The target is a hydrolase of the HAD (haloacid dehalogenase) family. Its binding site spans helices, loops and short stretches of strand, with nonpolar side chains lying among polar and charged ones.

Target sequence: MAILISFDIDGTLEVGDPPGVLTLDMMRSAQDKGCWIGSCSDRTLSGQRDLWEHHDIRVDFVAAKPMLREIMSRFKADGYYHIGDREDLDKRYALDAGFEFLWPHEAILMPWFLSDDNPERP

Starting minibinder, 65 residues: SYEKMLSELESVAKQLQSEELKILYEFARSSNKQGKLEKMPARIKFIQDNIADGKARVAAIKAAQ

The two are predicted to dock like this:
């Protein structure tokens, strides 16, 4: 089952300005679990791409918040999530596009961010 | 004015072979046909910033040849 996760940067990720609570290791963990991951931000698309190259994260997309419906049309997933910190931007655009919306403090508990570092966990 | 902006965005997207800029172009083109770009200054600014950034990147590539 594929999940698509769209991340705001500023106010949401640790590398944002202001920094948020979600870490780059959480992004990597979700991708390792087979999620589509990408950023959806007010930064330029090239600026978002450069950020990910700098941190050695191979994201599946970069976008602006109004483009979420177009992102949904490009990826087949069983769930579509946008994580952001602005009600009038992140939440509004996510719900208008048909994404589930999560605040960063809600998102940090999602299972796709947990490390699978204990094989004795059955 | 918007038609010129869209033409520039398409040209930059092609020169950089950028799928992300191609998506922005399609979004902007659809929004322009619906007359929505004039009502959304933040979307116009985003498109303009990406055109400017893309032109700078194309210029840098040509200077390195």
């Amino acid at each position: 089952m594929a999940i698509l996760i769209s991340f705001d940067i500023d106010g949401t990720l640790e590398v944002g300005d202001p920094p948020g609570v979600l870490t780059l290791d959480m992004m990597r963990s979700a991708q390792d679990k087979g999620c589509w991951i990408g950023s959806c931000s007010d930064r330029t698309l090239s600026g978002q791409r450069d950020l990910w190259e700098h941190h050695d994260i191979r994201v599946d997309f970069v976008a602006a918040k109004p483009m979420l419906r177009e992102i949904m049309s490009r990826f087949k997933a069983d769930g579509y999530y946008h994580i952001g910190d602005r009600e009038d931007l992140d939440k509004r655009y996510a719900l208008d596009a048909g994404f589930e919306f999560l605040w960063p403090h809600e998102a940090i508990l999602m299972p796709w961010f947990l490390s699978d570092d204990n094989p004795e966990r059955p | 004015s918007y038609e010129k902006m869209l033409s520039e965005l398409e040209s930059v997207a092609k020169q950089l072979q950028s799928e992300e800029l191609k998506i922005l172009y399609e979004f902007a083109r659809s929004s322009n046909k619906q007359g929505k770009l004039e009502k959304m200054p933040a979307r116009i600014k985003f498109i303009q910033d990406n055109i400017a950034d893309g032109k700078a990147r194309v210029a840098a590539i040509k200077a390195a040849q």

Nothing here is measured: every structure and every effect on binding is predicted.

The binder meets the target with its second and third helices. Each variant makes one edit to the binder and is compared with the working design, the best so far, which at first is the starting sequence.

If we put asparagine in place of Phe46, does the binder hold on any differently? Yes, its predicted hold is far weaker. From the third helix, Phe46 rests against the target's Asp42, Leu45 and Ala64, whereas the variant has no reliable placement. A small polar amide probably cannot cover this largely nonpolar patch.

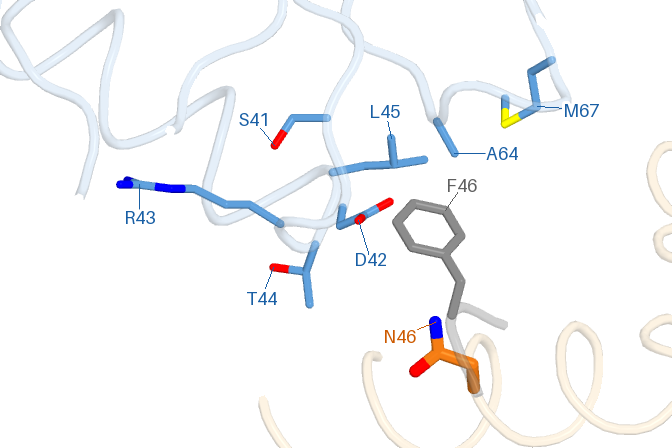
Asparagine (orange) in place of Phe46 (gray), overlaid on the working design's pose, with target residues including Asp42, Leu45 and Ala64 in blue. Dashes in these pictures mark polar contacts in a single prediction; the text follows the consensus of the predictions, so the two can differ.

Is the variant with methionine in place of Asn50 predicted to bind more strongly? No, it appears to bind far more weakly. Asn50, on the third helix, touches target Thr44 and hydrogen-bonds to the backbone of target Leu45. Methionine has no equivalent polar group, which may be why no clear binding arrangement emerges.

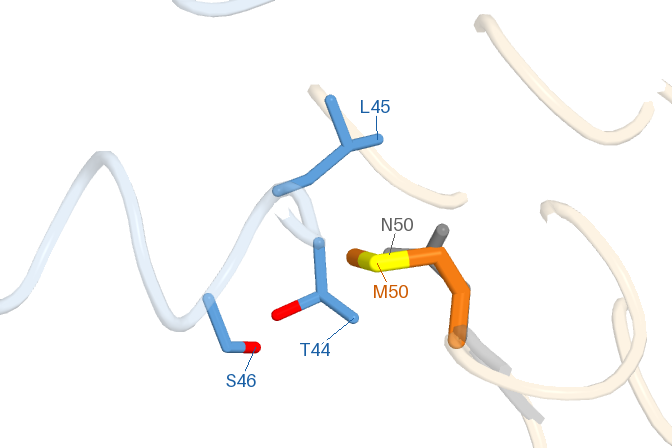
Methionine in place of Asn50, overlaid on the working design's pose beside target Thr44, Leu45 and Ser46.

Does glutamate in place of Phe46 disrupt association with the target? Yes, predicted association is severely disrupted, and the binder's position becomes uncertain. The edit removes the ring that covers target Leu45 and Ala64, and it would bring a negative charge near target Asp42, a likely source of repulsion.

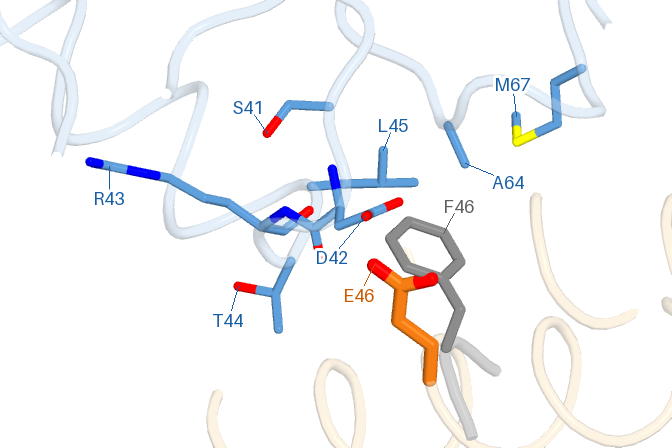
Glutamate in place of Phe46, overlaid on the working design's pose near target Asp42, Leu45 and Ala64.

Is tryptophan in place of Asn50 a gain or a loss for binding? A predicted loss. The variant cannot be placed with confidence, but the bulky indole seems ill suited to the spot where asparagine reaches the backbone of target Leu45.

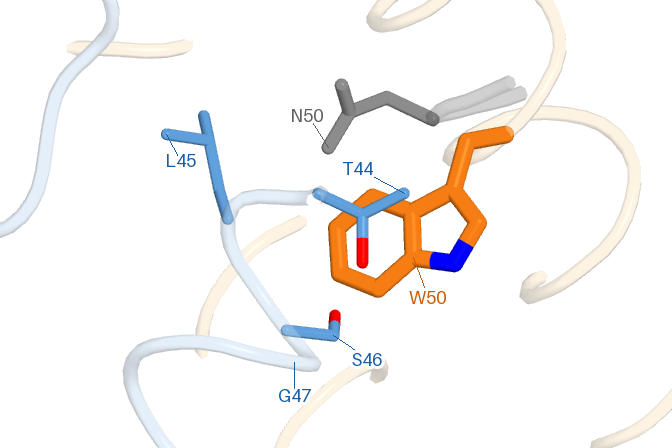
Tryptophan in place of Asn50, superimposed on the working design's pose by target Thr44, Leu45 and Ser46.

With tyrosine in place of Arg57, does the binder's grip change? Yes, the modelled grip is much weaker. Arg57, on the third helix, hydrogen-bonds to target Ser46 and forms a salt bridge with target Asp50. Neutral tyrosine cannot supply that charge pairing, a plausible reason why the variant finds no convincing fit.

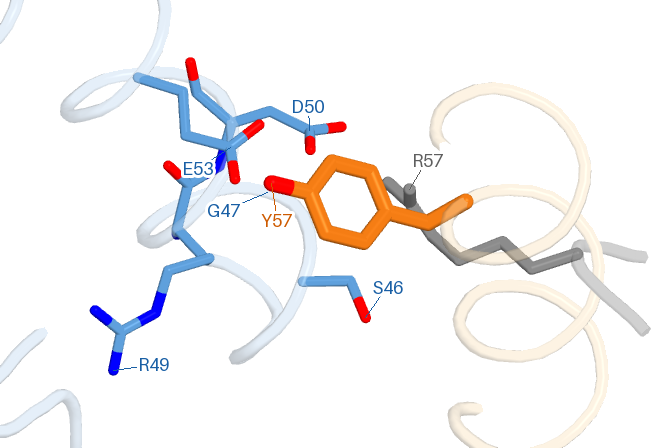
Tyrosine in place of Arg57, superimposed on the working design's pose near target Ser46, Arg49 and Asp50.

Is arginine in place of Glu20 expected to strengthen binding? No, predicted binding is far weaker, with no dependable picture of the complex. On the second helix, Glu20 lies against target Leu45 and Val62 and forms a salt bridge with target Arg49. Reversing the charge presumably turns that attraction into repulsion.

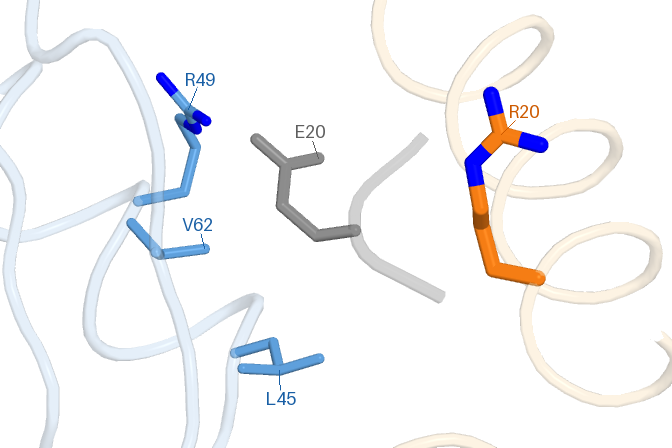
Arginine in place of Glu20, overlaid on the working design's pose beside target Leu45, Arg49 and Val62.

Does leucine in place of Arg57 disrupt association? Yes, the computed association suffers greatly, and the binder has no well-defined position. Leucine can neither hydrogen-bond to target Ser46 nor pair with target Asp50. Together with the tyrosine result, this suggests a need for a long, positively charged side chain.

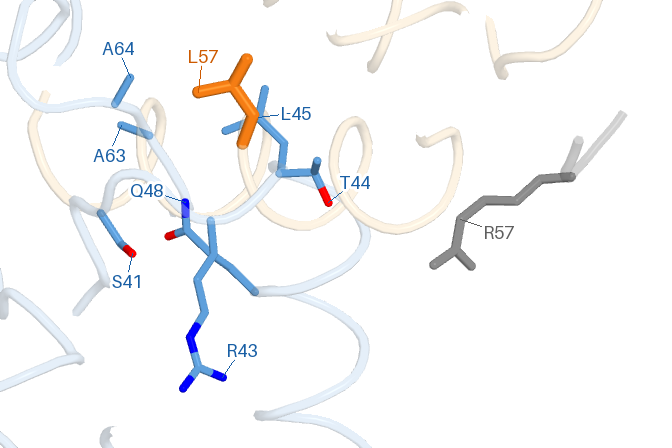
Leucine in place of Arg57, overlaid on the working design's pose, with target Arg43, Thr44 and Leu45 among the residues drawn.

Would histidine in place of Ala42 count as a gain or a loss? A large predicted gain. Alanine at this third-helix position makes no lasting contact, while histidine hydrogen-bonds to the target's Asp42 and Tyr93 and leans on its Pro66 and Tyr93. The polar ring seems to reach partners that a methyl group cannot. Elsewhere, binder Leu21 meets target Leu45, binder Asp53 moves its hydrogen bond from target Ser46 to Thr44, and binder Arg57 loses its hydrogen bond to that serine. This variant becomes the working design.

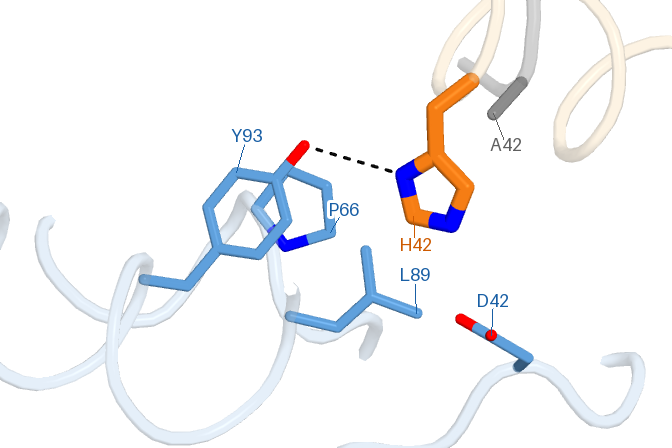
Histidine in place of Ala42, with target Asp42, Pro66, Leu89 and Tyr93.

If we put aspartate in place of Glu20, does the binder hold on any differently? Yes, it is predicted to hold on better. Aspartate keeps the salt bridge to target Arg49 and the contacts with target Leu45 and Val62, and now also nestles against the arginine. The shorter side chain may give the same charge a snugger fit. Asp20 joins His42 in the working design.

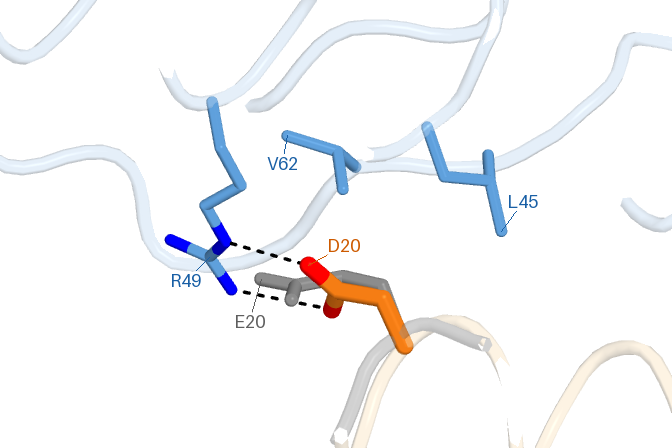
Aspartate in place of Glu20, with target Leu45, Arg49 and Val62.

Is the variant with asparagine in place of Asp20 predicted to bind more strongly? No, it appears far weaker. Asparagine still touches target Leu45 and Val62 but loses both the salt bridge and the packing with target Arg49. Binder Asp53 also loses its hydrogen bond to target Thr44. Since asparagine and aspartate are nearly the same size, the comparison points to charge.

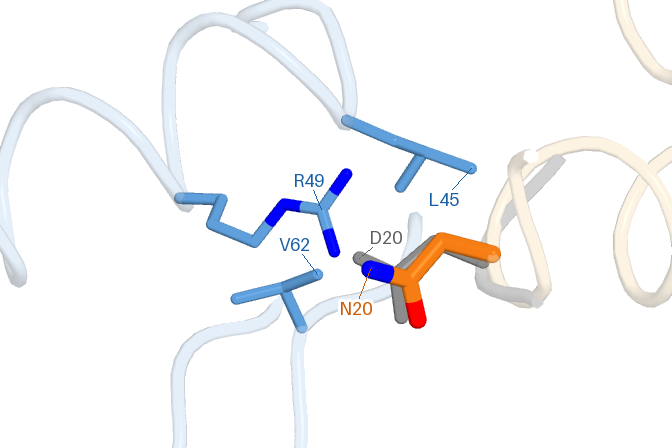
Asparagine in place of Asp20, with target Leu45, Arg49 and Val62.

Does phenylalanine in place of the binder's Arg43 disrupt association? No, predicted association improves. The third-helix arginine touches only target Pro66, whereas the ring covers both Ala64 and Pro66, a nonpolar surface that probably suits it better. Binder Met40, in a loop, also comes to rest on that proline. Binder His42 slips off it, and binder Asp53 gives up its hydrogen bond to target Thr44. Phe43 is carried into the working design.

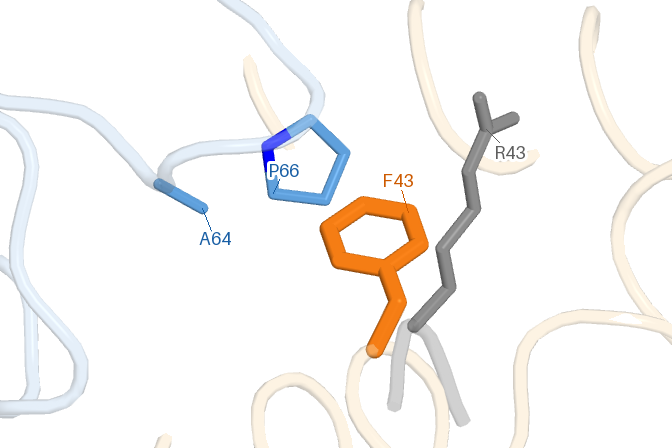
Phenylalanine in place of binder Arg43, with target Ala64 and Pro66.

Is proline in place of Glu3 a gain or a loss? Neither, by the prediction, so the working design keeps Glu3. Neither residue makes steady contact with the target. Proline often breaks helices, but may be tolerated this near the start of the first one.

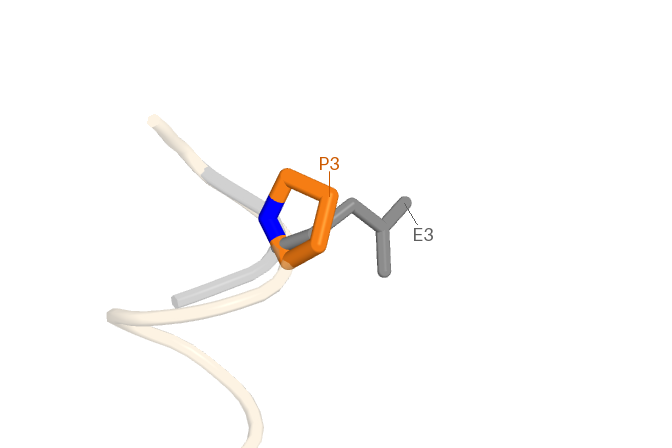
Proline in place of Glu3, with no target residue near enough to draw.

With glutamate in place of the binder's Gln48, does its hold change? Not really; the predicted hold is about the same, and Gln48 stays. Although this position is on the third helix, neither side chain engages the target consistently, so the added charge probably has little to act on.

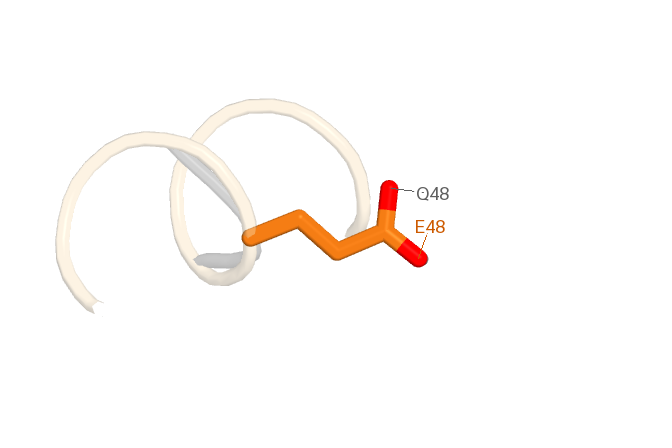
Glutamate in place of binder Gln48, with no target residue close enough to show.

Is isoleucine in place of Phe46 predicted to strengthen binding? No, it appears comparable, and Phe46 stays. Isoleucine keeps the contact with target Ala64 and trades target Asp42 and Leu45 for Pro66. The binder's Leu21, Ile23 and Leu24 pick up contacts, while its Met40 and Phe43 lose some. Set beside asparagine and glutamate, this suggests that nonpolar bulk matters more here than an aromatic ring.

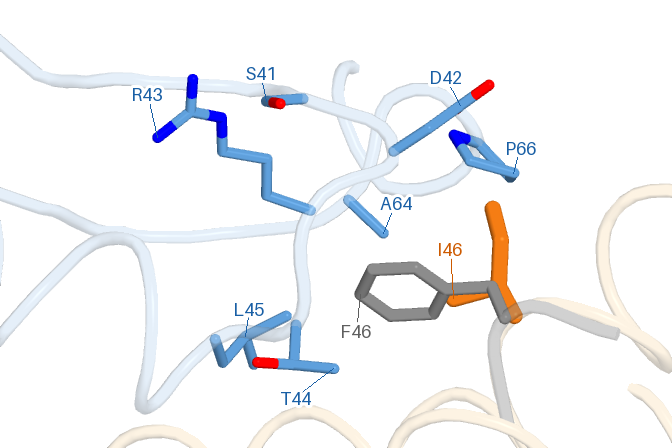
Isoleucine in place of Phe46, near target Asp42, Leu45, Ala64 and Pro66.

Does leucine in place of Asp20 disrupt association? Yes, severely in the prediction, leaving no trustworthy bound arrangement. Leucine might suit target Leu45 and Val62, but it offers no charge to target Arg49. Nonpolar contact alone seems unable to replace the salt bridge.

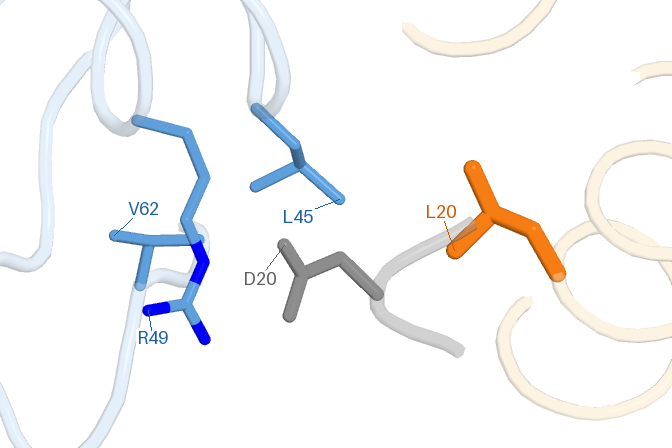
Leucine in place of Asp20, overlaid on the working design's pose beside target Leu45, Arg49 and Val62.

Would leucine in place of Phe43 be a gain or a loss? The prediction is a wash, and Phe43 stays. Leucine touches target Pro66 but not Ala64, and binder Met40 leaves the proline. In possible compensation, binder His42 regains its hydrogen bond and packing with target Tyr93, and binder Asp53 again hydrogen-bonds to target Thr44. A smaller nonpolar side chain seems sufficient.

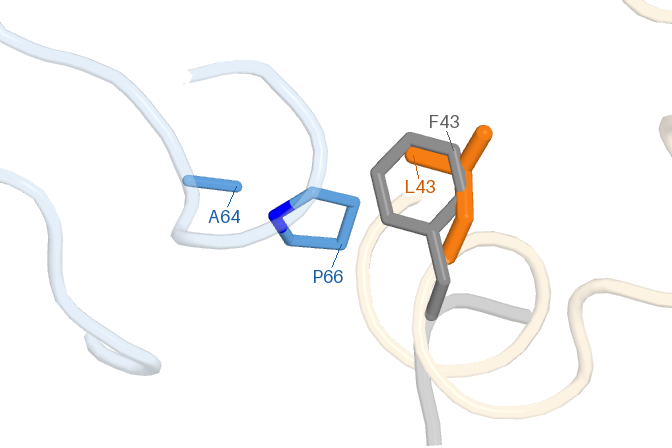
Leucine in place of Phe43, with target Ala64 and Pro66.

If we put asparagine in place of Ile23, does the binder hold on any differently? Not really; the computed hold is much as before, and Ile23 stays. This second-helix isoleucine only grazes target Met67, Glu70 and Arg74, and asparagine likewise brushes Met67 and Arg74. Binder Phe43 loses touch with target Ala64 at no evident cost. Such a peripheral position probably contributes little.

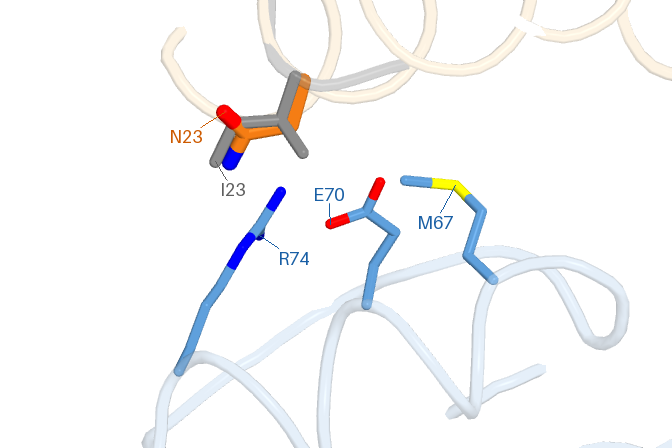
Asparagine in place of Ile23, with target Met67, Glu70 and Arg74.

Is the variant with histidine in place of Asn50 expected to bind more strongly? No, it is predicted to bind far more weakly. Histidine keeps the contact with target Thr44 and the hydrogen bond to the backbone of target Leu45, and even adds packing on that leucine, so its own contacts do not explain the result. Elsewhere, binder Asp20, Asp53 and Arg57 lose their packing against target Val62, Thr44 and Ser46, respectively. The larger ring may nudge the surrounding interface apart.

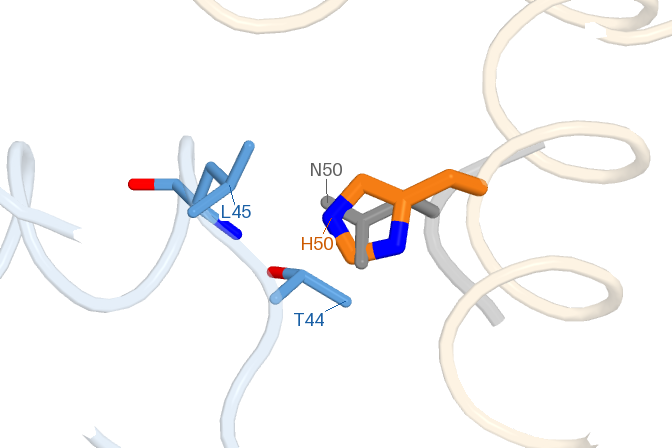
Histidine in place of Asn50, with target Thr44 and Leu45.

Does valine in place of Phe27 disrupt association? No, predicted association is essentially unaffected, and Phe27 stays. From the second helix, the ring spans target Pro66, Met67 and Glu70, while valine reaches only the latter two. Neighbours may make up the difference: binder Ile23 settles against target Glu70, and binder Leu24 and Phe43 against target Met67, though Phe43 leaves target Ala64.

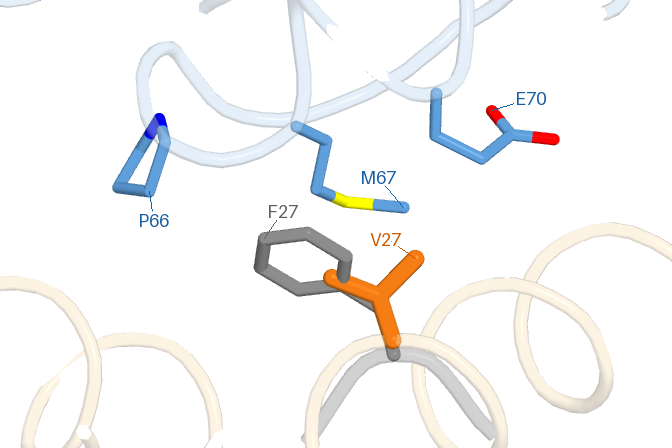
Valine in place of Phe27, with target Pro66, Met67 and Glu70.

The best design overall carries aspartate in place of Glu20, histidine in place of Ala42 and phenylalanine in place of Arg43. It is predicted to bind far better than the start, with a confidently modelled interface.

Final sequence: SYEKMLSELESVAKQLQSEDLKILYEFARSSNKQGKLEKMPHFIKFIQDNIADGKARVAAIKAAQ

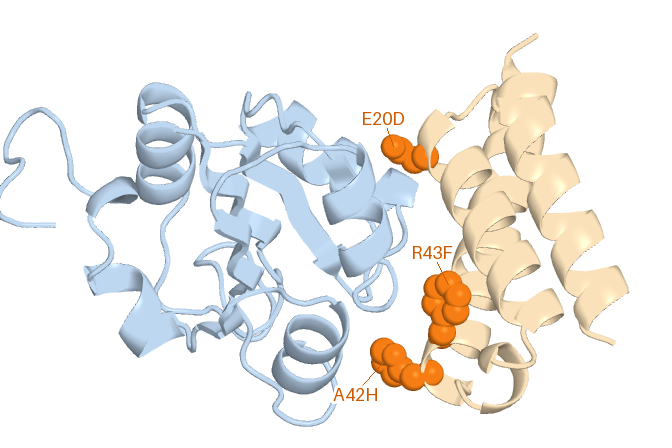
The whole final complex, with the target in pale blue, the binder in pale orange and the side chains that differ from the start as orange spheres.

Against this target, the predictions favor closely fitted polar contacts around a more forgiving nonpolar patch. Binder position 20 needs a negative charge facing target Arg49, with aspartate preferred to glutamate. Arginine at 57 pairs with target Asp50, and compact asparagine at 50 meets the backbone of target Leu45. Histidine at 42 does far better than alanine; its hydrogen bond to target Asp42 persists in the final design, while its contact with target Tyr93 comes and goes.

Over the target's Leu45, Ala64 and Pro66, the predictions favor nonpolar side chains: phenylalanine or isoleucine at binder position 46, and phenylalanine or leucine at 43. Position 27 accepts valine as well as phenylalanine, and the edits tried at 3, 23 and 48 make little difference. The predictions argue against a neutral or positive residue at 20, a polar or charged one at 46, a bulkier one at 50, and an uncharged one at 57.